# Side-chain replacements in a minibinder against a Micromonosporaceae putative restriction endonuclease domain-containing protein

Target sequence, possibly one domain of the full protein: MTLNDVAIMAAADENHRYELSPEGVLSVMPPADPEHALLVMRMIFWLAGHGFAAEQIAADCGIDIGGGRVPDLTVWAKGLPPRPARSSYAGTSGLLLAVEVVSSGFEITDRITKKAEYAKAGIPQYWIVERDGGATVHRHRLNEAAEYQPDPAGPQPLTWLLASTPDIE

Starting minibinder, 73 residues: QKTKDFLEGLKNFEIKLAKNPGNPDDIEFKSKSSFEFTFNDHIWEFTLLKVYKSPKGIIFLFEVKLIKKIKLQ

Structure prediction before any mutation:
């Protein structure tokens, strides 16, 4: 199954989100709800308020990592060409940060899997926003060995992060 | 066209899971069987690897293998 096949399936089914692992496992997931979308929007406003241009920020932008993933939020280097409006999946060149907004529970296994996939793709930062019980942000950075390390500060409330200056390179 | 048949299958399966709160393992065993699905001019074998409930709905993981390309008639 190709990423074009997945894009066709996703376009025909507005009731599900579709992703494909590099190994060819198809994930069929519920759509994001309004609360999830609000958390993403708050992060977008935060980034824009700290000098990130609109072309650097995308919600639900598909990325090609050998599979097709659709992070809830992506942040891109300044000065990149515009992403094609009709492209379902962008290459990861210039991608600085991927963010996944998750609920607790069974999604922990998927988070571990995507963490390994994004590290292999060379994405410098990966954040997991755990929304239940208030939003908690888990930040990860690639080290010199291309492995994600958790931020030494540990998990932090989203409200605390949004009151600080973004640390995204 | 063939995408509609797949989507109806997902919807019917989601309904069955919602109606069967007492034994998800039995439903999961039925849903672990392989089935053929025609999509985008190909015949695919879909093997359900895992189904789990989340607060927002049902998550499906499929292994997907190409069986055959459909010749244009």
């Amino acid at each position: 199954m190709t990423l074009n096949d997945v894009a066709i399936m996703a376009a025909a089914d507005e009731n599900h989100r579709y992703e494909l692992s590099p190994e060819g496992v198809l994930s069929v997931m519920p759509p994001a709800d309004p609360e999830h979308a609000l958390l993403v929007m708050r992060m977008i406003f935060w980034l824009a308020g700290h000098g990130f241009a609109a072309e650097q920020i995308a919600a639900d932008c598909g990325i090609d990592i050998g599979g097709g993933r659709v992070p809830d939020l992506t942040v891109w280097a300044k000065g990149l060409p515009p992403r094609p409006a009709r492209s379902s999946y962008a290459g990861t060149s210039g991608l600085l940060l991927a963010v996944e907004v998750v609920s607790s529970g069974f999604e922990i296994t998927d988070r571990i899997t995507k963490k390994a996939e994004y590290a292999k793709a060379g994405i410098p930062q990966y954040w997991i926003v755990e929304r239940d019980g208030g939003a908690t942000v888990h930040r990860h950075r690639l080290n010199e060995a291309a492995e994600y390390q958790p931020d030494p500060a540990g998990p932090q409330p989203l409200t605390w992060l949004l009151a600080s200056t973004p640390d995204i390179e | 066209q063939k995408t509609k048949d797949f989507l109806e299958g997902l919807k019917n399966f989601e309904i069955k899971l919602a109606k069967n709160p007492g034994n998800p393992d039995d439903i999961e065993f039925k849903s672990k069987s392989s089935f053929e699905f025609t999509f985008n001019d190909h015949i695919w074998e879909f093997t359900l690897l895992k189904v789990y409930k989340s607060p927002k709905g049902i998550i499906f993981l499929f292994e997907v293998k190409l069986i055959k390309k459909i010749k244009l008639q």

The site centred on a target strand running from Gly24 to Met29. The binder's third strand paired with it through backbone hydrogen bonds, from binder Phe60 to target Val28 and from binder Phe62 to target Leu26. Alongside lay a target helix carrying Asp5, Ile8, Met9 and Ala12, met by side chains from the binder's first helix and first two strands.

All structures and binding changes here were computed, not measured, and reflect how a prediction model rated each variant's interface. Each mutant was built on and compared with the best design so far, called the working design.

## 1. Phe6Gln

Phe6, in the binder's first helix, rested against target Met9 and Tyr18. Predicted affinity fell with glutamine there, so the replacement was dropped. Gln6 held no stable contact with the target, which suggests that a flexible polar side chain was a poor substitute for a ring on this largely nonpolar patch.

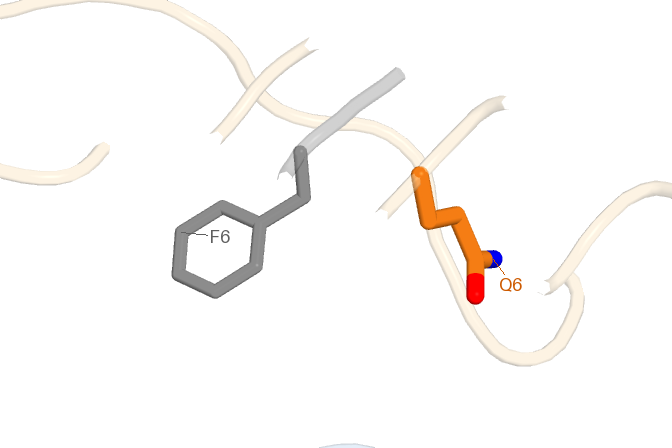
Phe6Gln, with the old binder overlaid on the new pose and no target residue near enough to draw; close-ups show old side chains in gray, new ones in orange and target residues in blue. These views use one predicted model apiece and draw its polar contacts as dashes; the description keeps to bonds found in a majority of the models.

## 2. Ile59Thr

On the binder's third strand, Ile59 touched target Met29 and Pro30. Threonine was predicted to be neutral and was not adopted. It kept the Met29 contact and lost Pro30. Both side chains are β-branched and suit a strand, which may explain the tolerance.

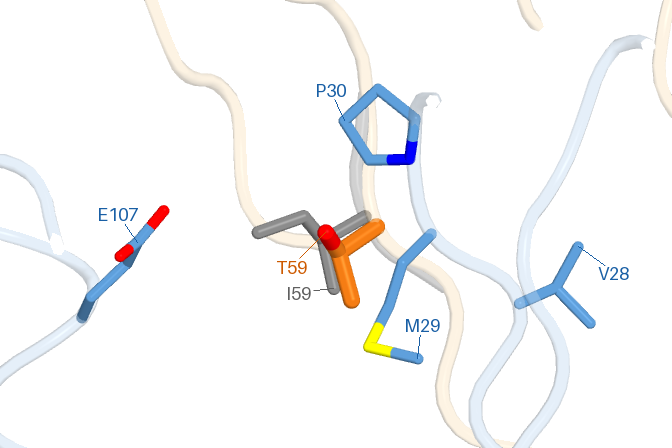
Ile59Thr with target Val28, Met29, Pro30 and Glu107.

## 3. Leu49Glu and Leu61Ile

Binder Leu49, on the second strand, lay against target Val25, and Leu61, on the third, against target Ser27. The pair was expected to hurt binding and was discarded.

Ile61 still reached Ser27, but Glu49 had no lasting partner. Nearby, binder Phe62 gained packing with target Leu26, while Phe60 lost its packing with target Val28. Putting a carboxylate beside a valine was a plausible cause, although neither replacement was tested alone.

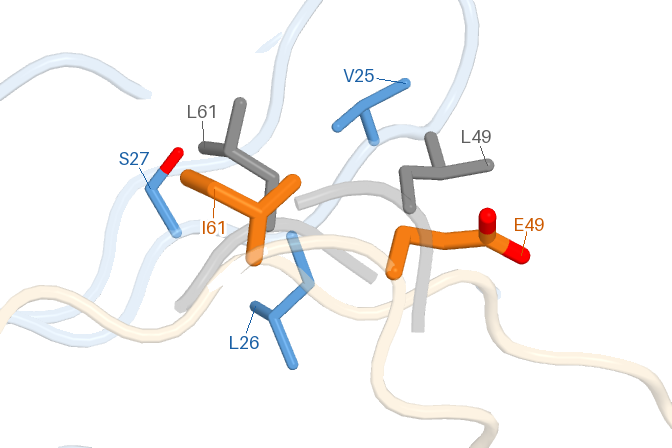
Leu61Ile and Leu49Glu with target Val25, Leu26 and Ser27.

## 4. Phe6Tyr and Tyr52Trp

Binder Phe6 contacted target Met9 and Tyr18, and Tyr52, on the binder's second strand, met target Phe106. Predicted affinity hardly moved, and the working design stayed as it was.

Tyr6 preserved the packing and added a hydrogen bond to Tyr18, whereas Trp52 lost hold of the target. This fitted a preference for an aromatic ring at position 6, though a gain at one site could have masked a loss at the other.

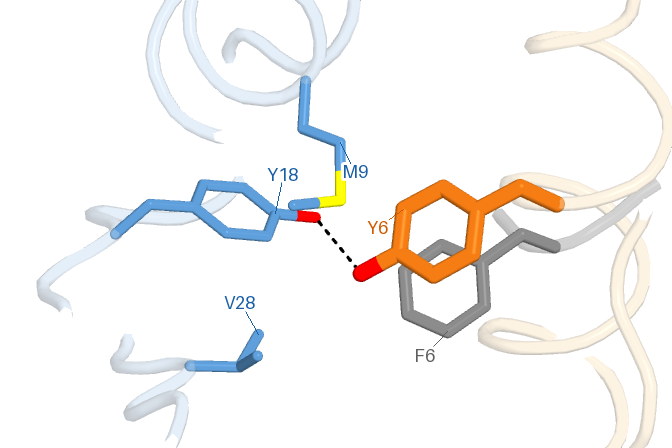
Phe6Tyr with target Met9, Tyr18 and Val28.

## 5. Glu63Asn

Glu63, on the binder's third strand, only grazed target Gly24. The replacement was predicted to make no real difference and was left out. Asn63 made no persistent contact, so the original charge probably contributed little to the interface.

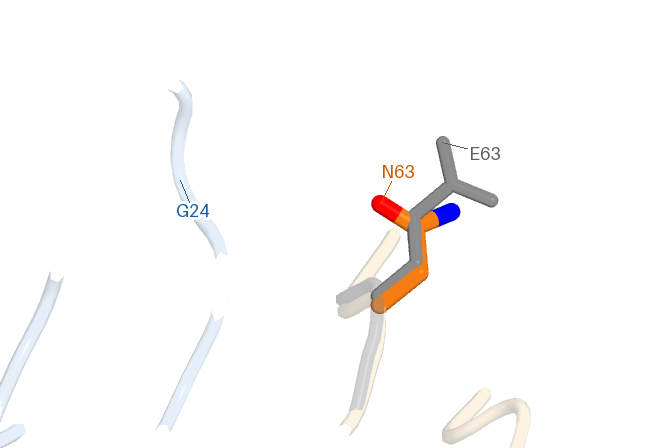
Glu63Asn with target Gly24.

## 6. Ile58Ser

Binder Ile58, also on the third strand, brushed target Val28, Met29 and Pro30. Serine left predicted affinity about level and was not kept. The same faint contacts remained, while the hydrogen bond from binder Glu14 to target His16 disappeared. Neither that bond nor bulk at position 58 appeared essential.

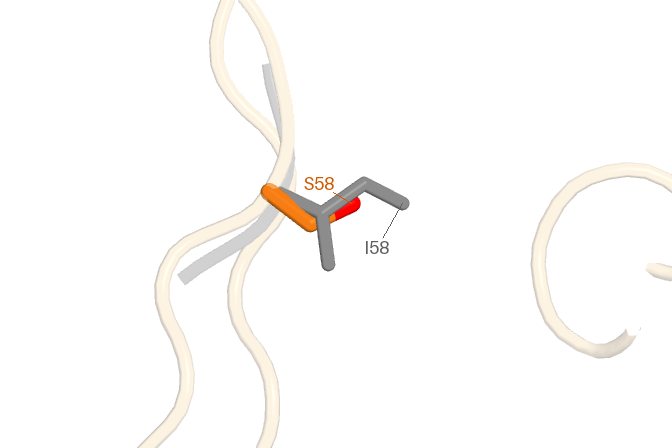
Ile58Ser, with no target residue close enough to show.

## 7. Trp44Tyr and Ile59Thr

Trp44, on the binder's second strand, leaned on target Met1 and Asp5, and binder Ile59 on target Met29 and Pro30. Together the replacements were predicted to be neutral, leaving the working design unchanged.

Tyr44 stayed against Met1 and hydrogen-bonded to Asp5, while Thr59 touched target Met29 and Phe106. Each position seemed to exchange one interaction for another, with tyrosine offering both a ring for the methionine and a hydroxyl for the carboxylate.

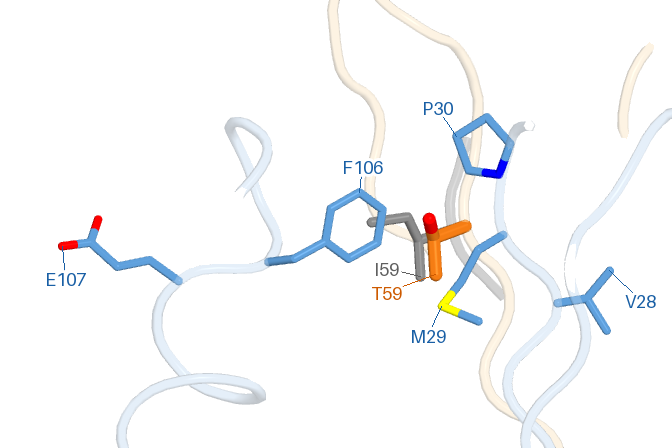
Ile59Thr with target Val28, Met29, Pro30, Phe106 and Glu107.

## 8. Lys53Ile

Binder Lys53, on the second strand, made only glancing contact with target Phe106. Isoleucine was expected neither to help nor to hurt, and was passed over. It found no regular partner, and binder Lys56 stopped touching target Pro30. Added hydrophobicity presumably offered little when it did not reach the target.

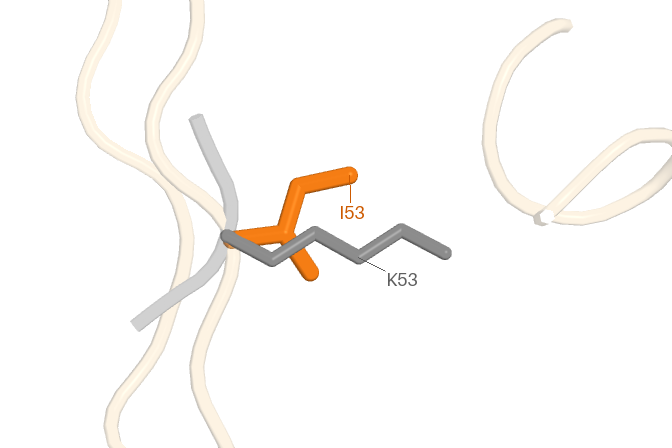
Lys53Ile, with no target residue within drawing range.

## 9. Phe6Ile and Phe39Trp

Binder Phe6 sat against target Met9 and Tyr18, while Phe39, on the binder's first strand, covered target Asp5, Ile8 and Met9. Predicted affinity fell sharply, and both phenylalanines were retained.

The mutant could not be placed reliably on the target, so there were no new contacts to interpret. Removing one ring and enlarging another may have disrupted the fit around Met9, but the blame could not be assigned to either replacement.

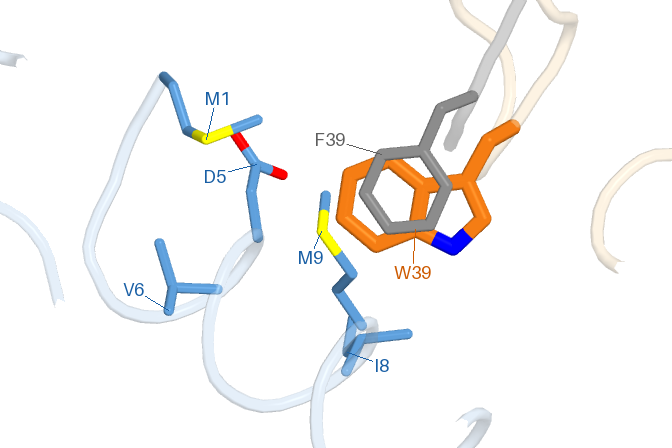
Phe39Trp with target Met1, Asp5, Val6, Ile8 and Met9.

## 10. Asn40His

From a binder loop, Asn40 hydrogen-bonded to target Asp5. Histidine was predicted to be deleterious and was rejected. It still bonded to Asp5 and even added packing against target Ile8, so the contacts did not explain the decline.

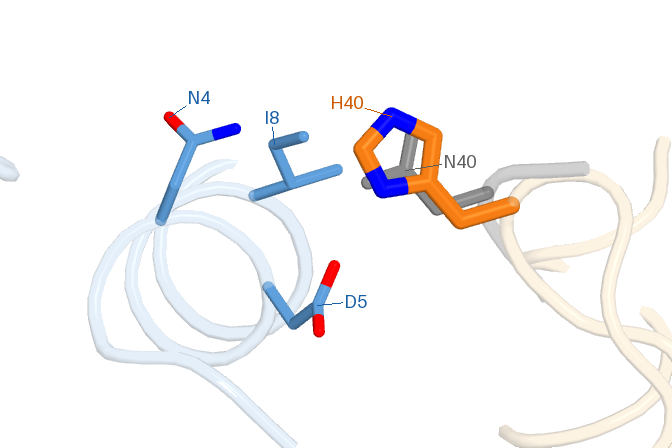
Asn40His with target Asn4, Asp5 and Ile8.

## 11. Phe62Tyr

Binder Phe62 paired its backbone with target Leu26 and rested on target Val28. With tyrosine, predicted affinity dropped, so phenylalanine stayed. Both interactions survived, leaving no obvious cause. One possibility was that the added hydroxyl gave up water without finding a polar partner.

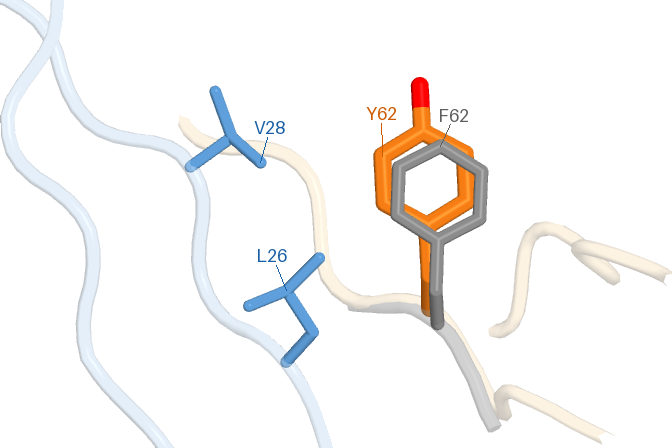
Phe62Tyr with target Leu26 and Val28.

## 12. Leu7Phe and Pro55Lys

Leu7, in the binder's first helix, touched target Asp13, while Pro55, in a binder loop, had no consistent contact. Predicted affinity rose, and this mutant became the working design.

Phe7 spread across target Met9, Ala12 and Asp13, and Lys55 formed a salt bridge with target Asp132. Broader coverage of the target helix and the new charge pair were both plausible contributors, but their effects were not separated.

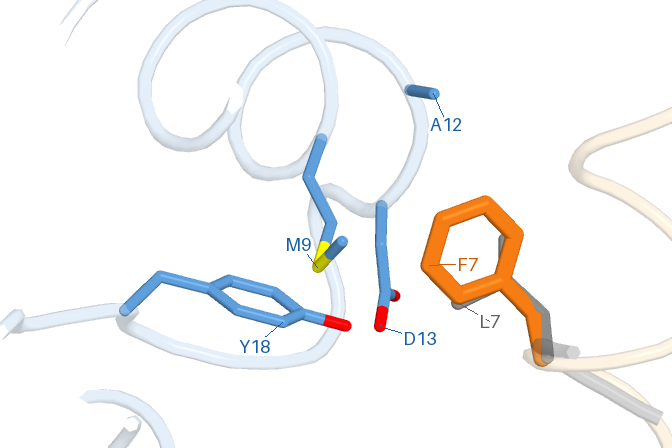
Leu7Phe with target Met9, Ala12, Asp13 and Tyr18.

## 13. Ile59Thr

In the new working design, binder Ile59 lay against target Met29. This time threonine was predicted to be beneficial, and it was carried forward.

Thr59 kept that contact. Elsewhere, binder Leu10 reached target Val28, and binder Phe46 came away from target Met9. Since the same replacement had been neutral earlier, its effect apparently depended on the background. Isoleucine no longer had a Pro30 contact to lose, and a small shift in pose may have supplied the gain.

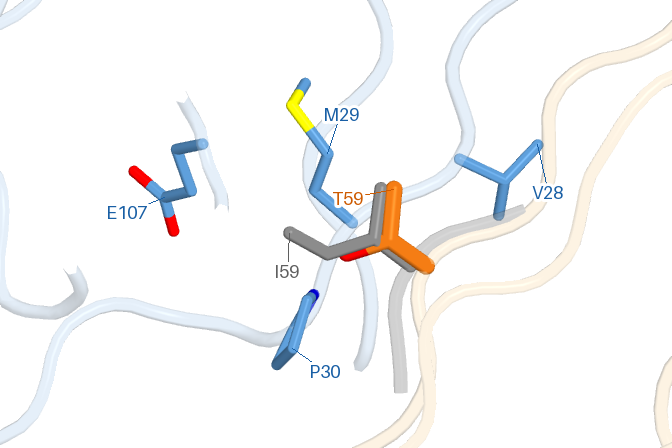
Ile59Thr alongside target Val28, Met29, Pro30 and Glu107.

## 14. Phe60His

On the third strand, binder Phe60 engaged target Val28 through both packing and a backbone hydrogen bond. Histidine was expected to hurt and was not retained.

The backbone bond held, but the packing vanished. Binder Phe6 also lost target Tyr18, and binder Leu10 lost target His16 and Val28. The smaller, more polar ring probably loosened a hydrophobic cluster linking the binder's helix and strand to the target.

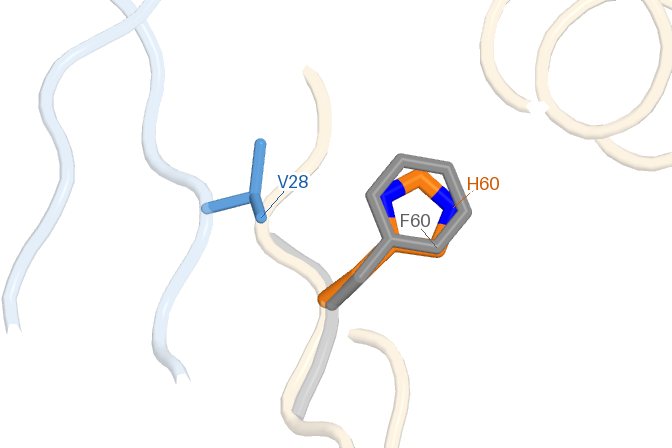
Phe60His with target Val28.

## 15. Phe39Met

The ring of binder Phe39 spanned Asp5, Ile8 and Met9 on the target helix. Methionine lowered predicted affinity and was set aside. Met39 reached only Met9, and binder Trp44 lost its contact with target Asp5. A slender, flexible chain seemed unable to cover the same surface, despite being hydrophobic.

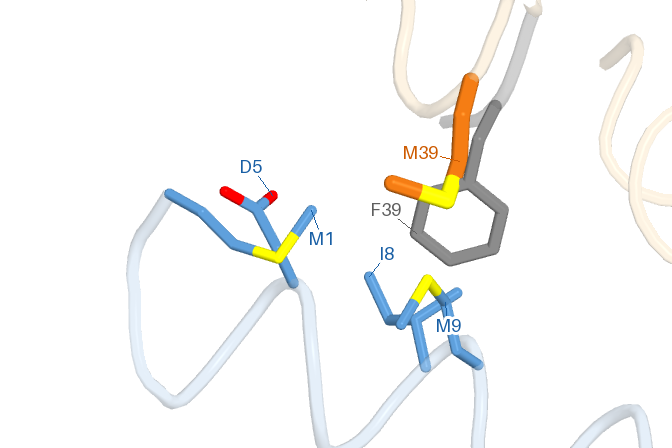
Phe39Met with target Met1, Asp5, Ile8 and Met9.

## 16. Lys71Pro

Lys71 lay in a loop near the binder's C-terminus, without sustained target contact. Proline was predicted to be beneficial and joined the working design.

Pro71 did not engage the target either, and binder Phe46 lost its contact with target Leu26, so the contacts offered no explanation. Proline restricts the backbone and might have steadied the tail, but that was only a guess.

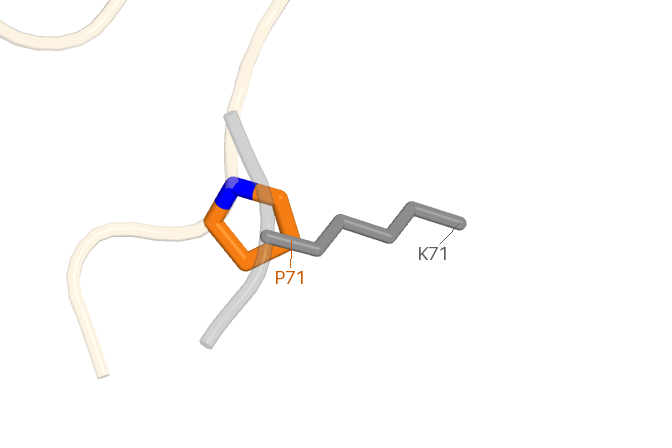
Lys71Pro, with no target residue near enough to appear.

## 17. Phe39Met

With Pro71 in place, binder Phe39 still covered target Asp5, Ile8 and Met9. Predicted affinity fell again with methionine, and the working design stood. Met39 once more touched only Met9. Binder Asn40 gained a hydrogen bond to the backbone of target Asp5, which apparently could not make up for the missing ring.

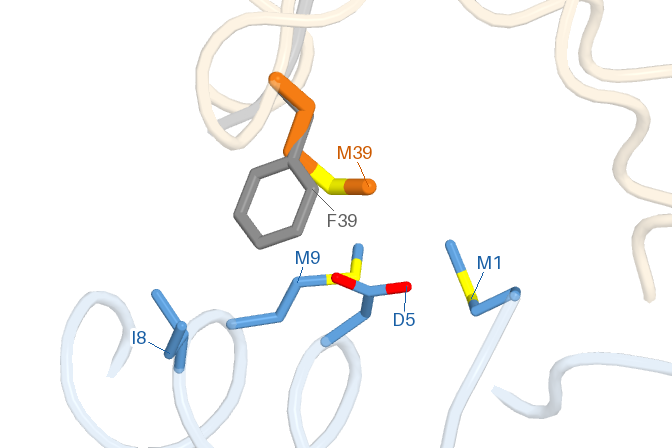
Phe39Met alongside target Met1, Asp5, Ile8 and Met9.

## The final design and what the target favored

The best design overall was mutant 16: QKTKDFFEGLKNFEIKLAKNPGNPDDIEFKSKSSFEFTFNDHIWEFTLLKVYKSKKGITFLFEVKLIKKIPLQ

It carried Leu7Phe, Pro55Lys, Ile59Thr and Lys71Pro. Its predicted binding was far better than that of the starting design, and its interface was modelled with confidence.

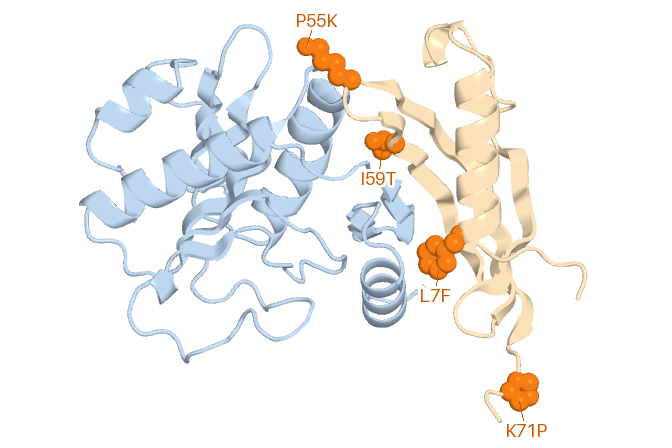
The whole final complex, with the target in pale blue, the binder in pale orange and side chains that differ from the start as orange spheres.

The predictions favored a binder strand paired with target Leu26 and Val28, with phenylalanine at binder positions 60 and 62. Aliphatic side chains surrounded this pairing: binder Leu10 on target Val28, Leu49 on target Val25, and Val64 on target Met1 and Leu26.

Around target Met9, they favored aromatic rings: phenylalanine or possibly tyrosine at binder position 6, phenylalanine at 39, and Phe7, which arrived together with Lys55. Target Asp5 was better served by binder Asn40 than by histidine, with an aromatic residue at binder position 44 beside it. Binder Thr59 was expected to help only in the later background, and the benefit of Pro71 remained unexplained. The Lys55 salt bridge was absent from the final contacts, making it a weak basis for a design rule.

The predictions argued against glutamine at binder position 6, more polar rings at 60 or 62, and methionine at 39. Leu49Glu with Leu61Ile was also disfavored, as was, most strongly, Phe6Ile with Phe39Trp. Overall, they favored keeping well-fitted nonpolar rings over the target's helix and strand.